# Fitting a helical minibinder to pyocin immunity protein

The surface of pyocin immunity protein poses a mixed chemical problem. Its strands and loops expose greasy side chains among charged and polar ones. A binder has to cover the nonpolar parts without stripping water from polar groups that it cannot supply with a new partner.

Target sequence: MTTKIEDCAKGIGKSHSILVVESVIPNKSLQFQFKGDDEPYMSIEDGLSLGFSEGKILQHVYVTLLKTVEGTKEYKGPLPEPLIKHINQSWVRERFGTPVDSRGPVTLPVLGKKGGWDAYSLDPEVYGSVRMIFQYTESLSVNVIHFKQQ

Starting minibinder, 83 residues long: GDDDDDDEKREAKILKKIFAAANRGDGDKTPSAQEFEELRDEVKKIAKKRRLRRELRKALKAIKPYLPDPQGQKVIDRFLDLI

In silico complex, binder last:
Amino acid sequence: MTTKIEDCAKGIGKSHSILVVESVIPNKSLQFQFKGDDEPYMSIEDGLSLGFSEGKILQHVYVTLLKTVEGTKEYKGPLPEPLIKHINQSWVRERFGTPVDSRGPVTLPVLGKKGGWDAYSLDPEVYGSVRMIFQYTESLSVNVIHFKQQ
Amino acid sequence: GDDDDDDEKREAKILKKIFAAANRGDGDKTPSAQEFEELRDEVKKIAKKRRLRRELRKALKAIKPYLPDPQGQKVIDRFLDLI
């Protein structure tokens, strides 16, 4: 039995309808963020949301580990090994090595300091062309894990 | 107004909401289409003041390249086009 996060991440590249038939996601309507938006989303549960392409192909899985924006909620379900809830950049880099892409810390106007992000390629035999991105707070804690189709 | 008035607090609140809308991975609550239009209306209101409009544009331009994916950058462009 795999975790829901693993099932969603392995579903990247599949259509909404196939994912519903395979019981990876619930049979719920996709939501659009604004008028003319062609990249819909679905909230699965607190701290777990999915982004789709215009053709309703799953491209993004977002896992919120730390609330940093008002109105968001943290994911409380199981995390796939070796991931744990309270991780930081040092932990990430010790486990996964040098990132394949990254952004360093930055101070954004009004919003304040952000810790950047590190991206890693997942095993293509298991996930296909998918990157796992760790987004960091100012203190370099991981607040979001983002699985993205490449 | 001055830097300590309600305009600065309102601008900061608006920018936090824009960032949340653009950086979907910073939360699971994405605004509804109605909420998004209300946010665009708020941006139009505060952008009537030239100083706030300039500050908003500067902040949005700094946010855009930080985002890890084009979907969020498109959201930022929707606000830049207003001002």

Every structure here is a prediction, and every outcome is computed from those models rather than measured. Each round mutates the parent sequence, meaning the best binder so far, and is judged against it.

## Round 1: D to E at position 26

Binder D26 sits in a loop and rests against target V69. With glutamate there, predicted affinity increases, and the mutation is kept. E26 still touches V69, and adds hydrogen bonds to target T68 and N143 and a salt bridge to K114. The extra methylene probably brings the carboxylate within reach of these partners.

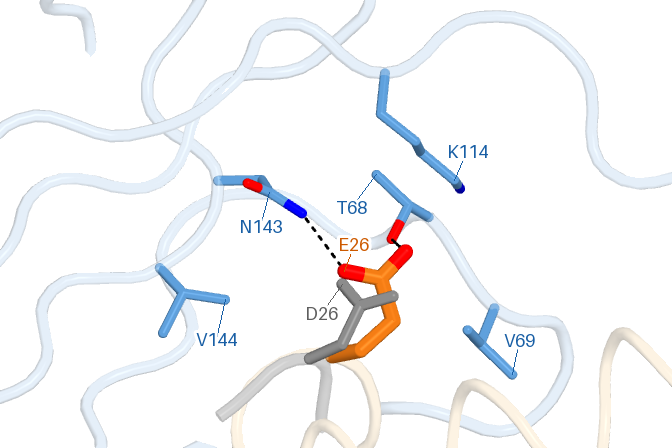
D to E at position 26, with the old side chain gray, the new one orange, and target T68, V69, K114 and N143 blue. Dashes in these pictures mark polar contacts in a single prediction; the description keeps to bonds found in a majority of the models.

## Round 2: A to V at position 20

In helix 1, binder A20 also touches target V69. Predicted affinity is essentially unchanged, so the parent sequence stays. Valine meets the same residue, and its added bulk finds no new partner.

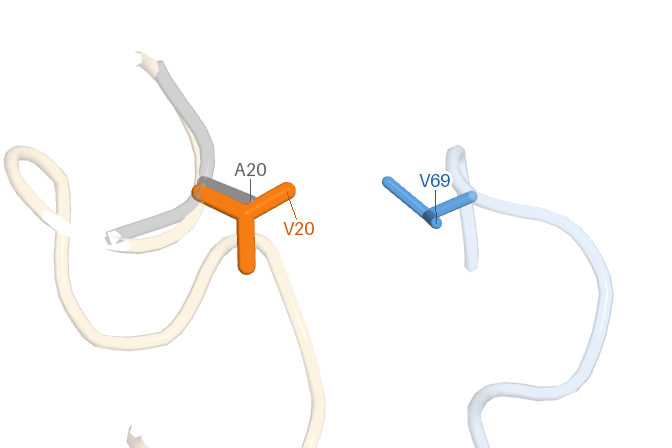
A to V at position 20, beside target V69.

## Round 3: P to E at position 65, Y to Q at position 66, K to Y at position 74

In helix 3, the backbone of binder P65 hydrogen-bonds to target R103. Binder Y66 lies against target R103, V106, L108, K114 and G116, with hydrogen bonds to G116 and W117. In helix 4, binder K74 pairs with target E39.

The combination is far inferior by the score and is dropped. Q66 retains only V106 and the backbone bond to W117, E65 just grazes R103, and Y74 trades the salt bridge for contact with target F34. Losing the ring at position 66 is a plausible cause, though no mutation is isolated.

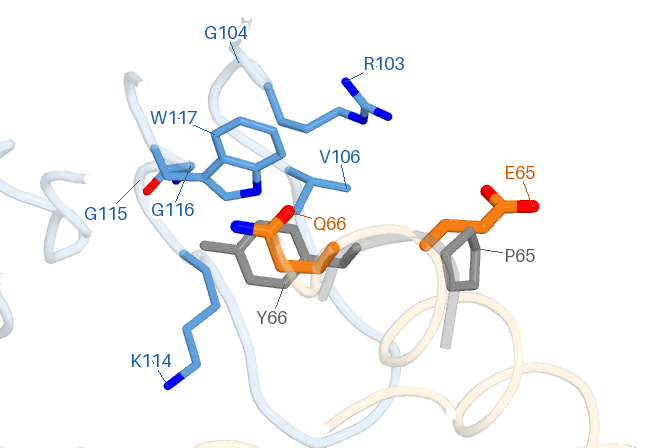
Y to Q at position 66 and P to E at position 65, near target R103, V106, K114 and W117.

## Round 4: E to L at position 55

Binder E55, in helix 3, has no lasting contact with the target. Leucine is computed to be favorable and joins the parent sequence. It settles against target V110, probably burying nonpolar surface that a charged side chain suits poorly.

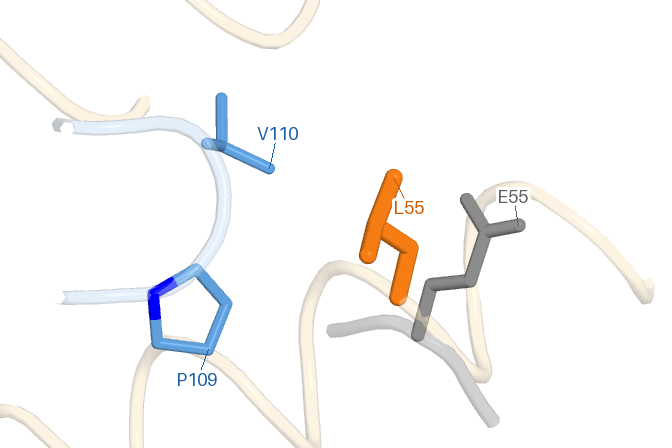
E to L at position 55, with target P109 and V110.

## Round 5: D to I at position 28

Binder loop residue D28 touches target T72 and K73 and hydrogen-bonds to the K73 backbone, while lying near the like charge of target D46. Predicted affinity decreases, and aspartate stays. Isoleucine only brushes T72, so in this loop, relieving the repulsion apparently fails to repay the lost contacts.

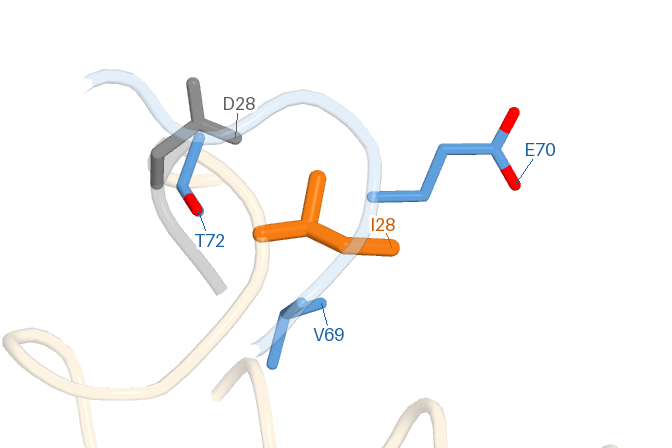
D to I at position 28, with the old binder overlaid on the new pose near target V69, E70 and T72.

## Round 6: R to P at position 24

From the same loop, binder R24 forms a salt bridge with target D37, hydrogen-bonds to Q33 and the E39 backbone, and leans on Y41 and Y62. The mutant is inferior by the score and is set aside. Proline keeps only Y62, presumably because it lacks arginine's reach, charge and hydrogen-bond donors.

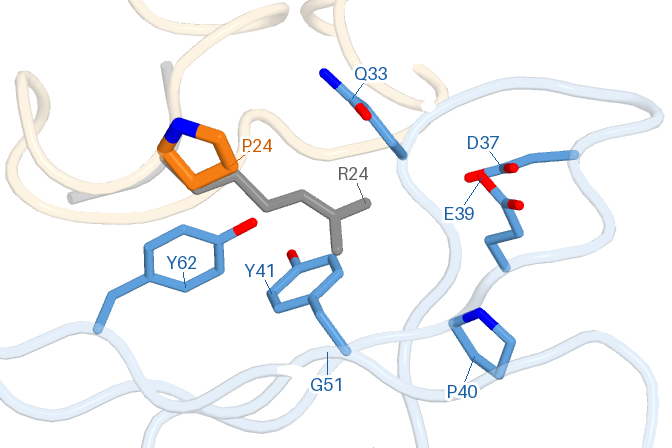
R to P at position 24, among target Q33, D37, E39, Y41 and Y62.

## Round 7: R to F at position 78

Binder R78, in helix 4, lies against target F34. The swap is computed to be unfavorable and is not kept. Phenylalanine still meets F34, while binder A21 loses its backbone hydrogen bond to target Q33. A cation may suit this aromatic partner better than a second ring does.

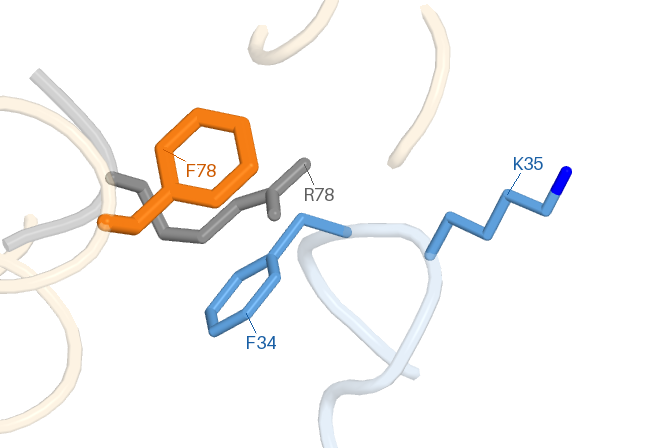
R to F at position 78, beside target F34 and K35.

## Round 8: D to N at position 28

This mutation neutralizes binder D28, which contacts target T72 and K73 near D46, while preserving its size. Predicted affinity decreases, leaving the parent sequence as it is. N28 hydrogen-bonds to target S49 instead, and binder E26 loses its bond to target N143. Again, removing the charge alone seems not to offset the contacts given up.

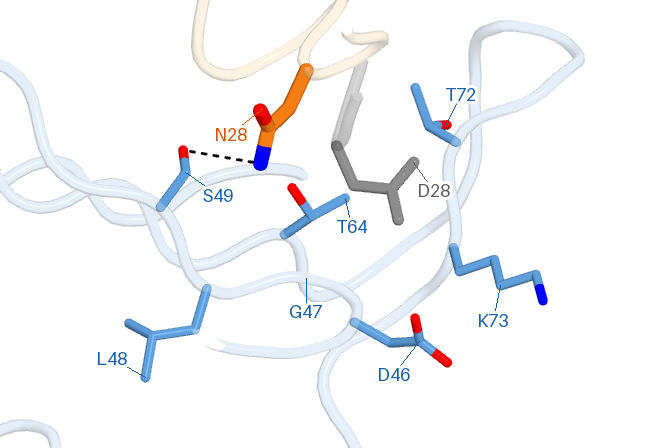
D to N at position 28, with target D46, S49, T72 and K73.

## Round 9: A to Y at position 59

Binder A59 sits in helix 3 against target P109. Tyrosine is computed to be strongly unfavorable and is discarded. It reaches both P109 and V110 on the target, but binder L55 loses V110, and binder E26 and D28 each lose a hydrogen bond. The ring probably crowds a closely fitted spot.

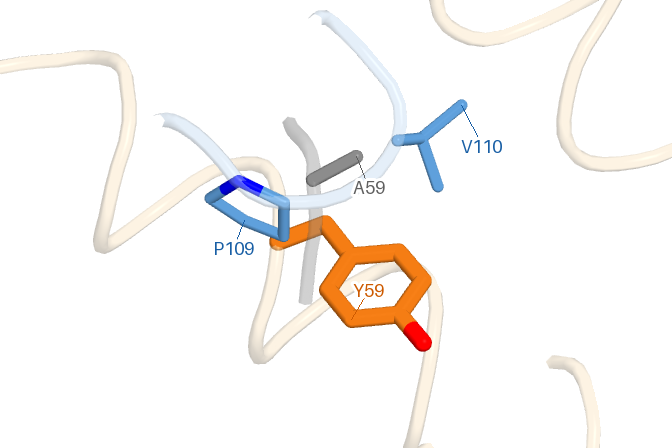
A to Y at position 59, against target P109 and V110.

## Round 10: E to R at position 8, D to I at position 28, K to G at position 29

Neither binder E8, in helix 1, nor loop residue K29 touches the target consistently, while D28 contacts target T72 and K73. The triple mutant is superior by the score, and all three mutations carry forward.

I28 now nestles against target Y41, S49 and Y62. The backbones of binder G29 and P31 hydrogen-bond to target Q33, replacing other contacts there, while R8 finds no steady partner. Since isoleucine alone is unfavorable, its companions matter. Glycine may let the loop turn it toward the aromatic patch, though a contribution from R8 cannot be excluded.

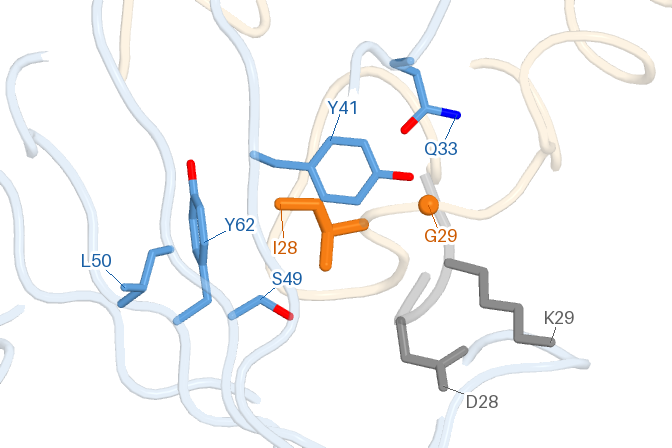
D to I at position 28 and K to G at position 29, with the old binder overlaid on the new pose near target Q33, Y41, S49 and Y62.

## Round 11: D to T at position 69

Binder D69, in the loop before helix 4, touches target H60 and K148. Predicted affinity decreases sharply, so aspartate remains. The mutant cannot be placed reliably on the target, which leaves no contacts to interpret. Losing a negative charge beside K148 is one possible cause.

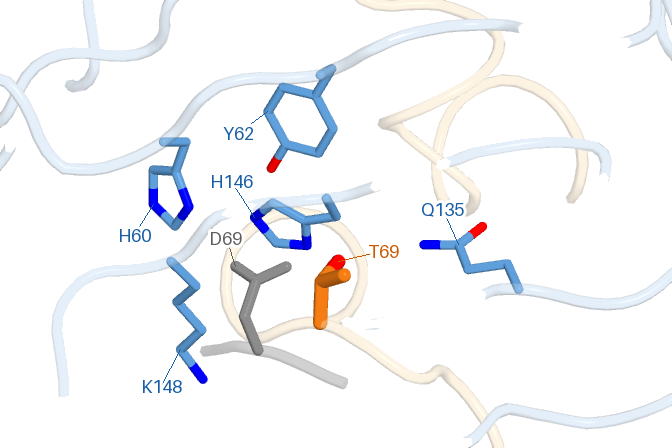
D to T at position 69, near target H60 and K148.

## Round 12: N to D at position 23

Binder loop residue N23 hydrogen-bonds to target Q135. Aspartate is far inferior by the score and is rejected. It makes only glancing contact with target V69 and Q135. An amide can donate a hydrogen bond and a carboxylate cannot, which may explain why such similar shapes fare so differently.

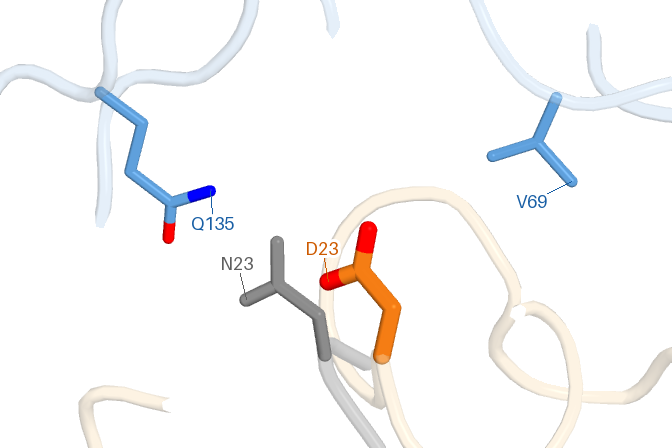
N to D at position 23, with target V69 and Q135.

## Round 13: D to W at position 69

Here a large aromatic replaces binder D69 beside target H60 and K148. The change is computed to be highly unfavorable and is dropped. W69 touches target H146 and K148 but leaves H60, and binder P68 loses its backbone bond to K148. Together with threonine, this suggests a preference for a small acidic residue.

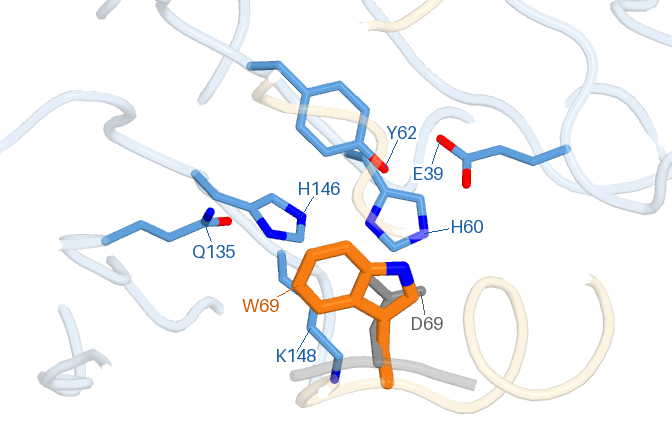
D to W at position 69, among target H60, H146 and K148.

## Round 14: A to V at position 20

Binder A20 still touches target V69, but the parent sequence has changed since round 2. This time predicted affinity increases, and valine is kept. V20 contacts the same V69. Elsewhere, binder D69 gains a salt bridge to target K148, while binder G25 and P68 lose backbone hydrogen bonds. The local contacts do not explain the difference from round 2.

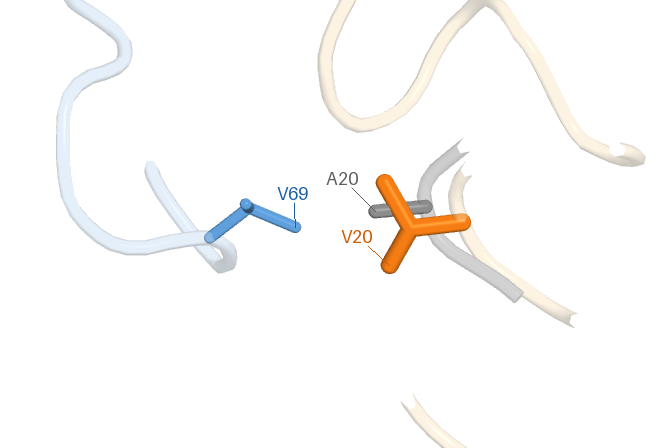
A to V at position 20, facing target V69.

## Round 15: G to M at position 25, T to F at position 30, Y to Q at position 66

In the binder's loop, G25 skims target Y62, T64 and V144, and the T30 backbone bonds to target Q33. Binder Y66 engages target R103, V106, K114, G116 and W117. Predicted affinity decreases steeply, and none of the mutations is kept. No trustworthy arrangement of the complex emerges. Glutamine at position 66 is shared with round 3, but either loop change could also be responsible.

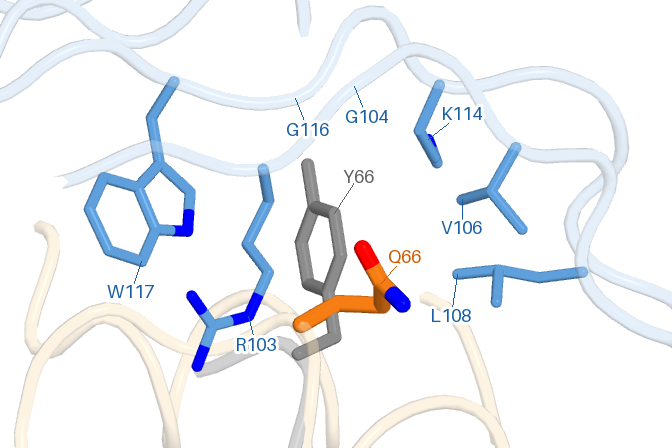
Y to Q at position 66, with target R103, V106, K114, G116 and W117.

## Round 16: R to Y at position 78

Binder R78 still rests on target F34. Tyrosine is far inferior by the score, so arginine stays. The modelled complex is too uncertain to read, but the result agrees with phenylalanine in suggesting that arginine's charge or flexibility matters.

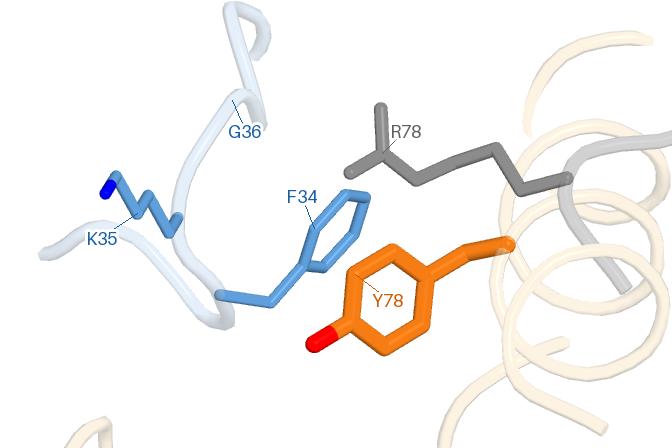
R to Y at position 78, near target F34, K35 and G36.

## The resulting design

The best design comes from round 14 and is far superior to the start by the score. It carries E to R at position 8, A to V at position 20, D to E at position 26, D to I at position 28, K to G at position 29 and E to L at position 55.

Final sequence: GDDDDDDRKREAKILKKIFVAANRGEGIGTPSAQEFEELRDEVKKIAKKRRLRRLLRKALKAIKPYLPDPQGQKVIDRFLDLI

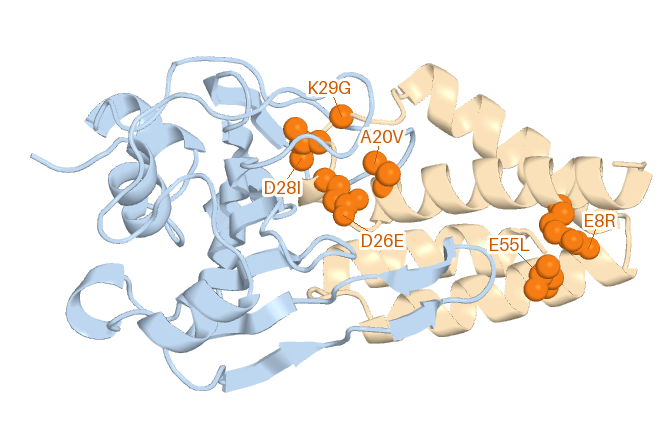
The whole final complex, with the target pale blue, the binder pale orange, and side chains that differ from the start as orange spheres.

## What this target wants

The predictions favor nonpolar cover for target P109, V110 and L111, supplied by binder L15, F19, L55 and I63, with a small alanine at position 59. Valine at position 20 suits target V69 in the later background. Isoleucine at position 28 suits target Y41 and Y62, but is favored only alongside binder G29 and R8. Binder Y66 appears to be an aromatic anchor, although it is never mutated alone.

At the binder's polar positions, the models prefer an amide at 23 for target Q135, arginine at 24 for the target E39 backbone and Y62, glutamate at 26 for target N143, aspartate at 69 for target K148, and arginine at 78 for target F34. They disfavor the aromatics tried at 59, 69 and 78, threonine at 69, aspartate at 23, proline at 24, and neutralizing position 28 on its own.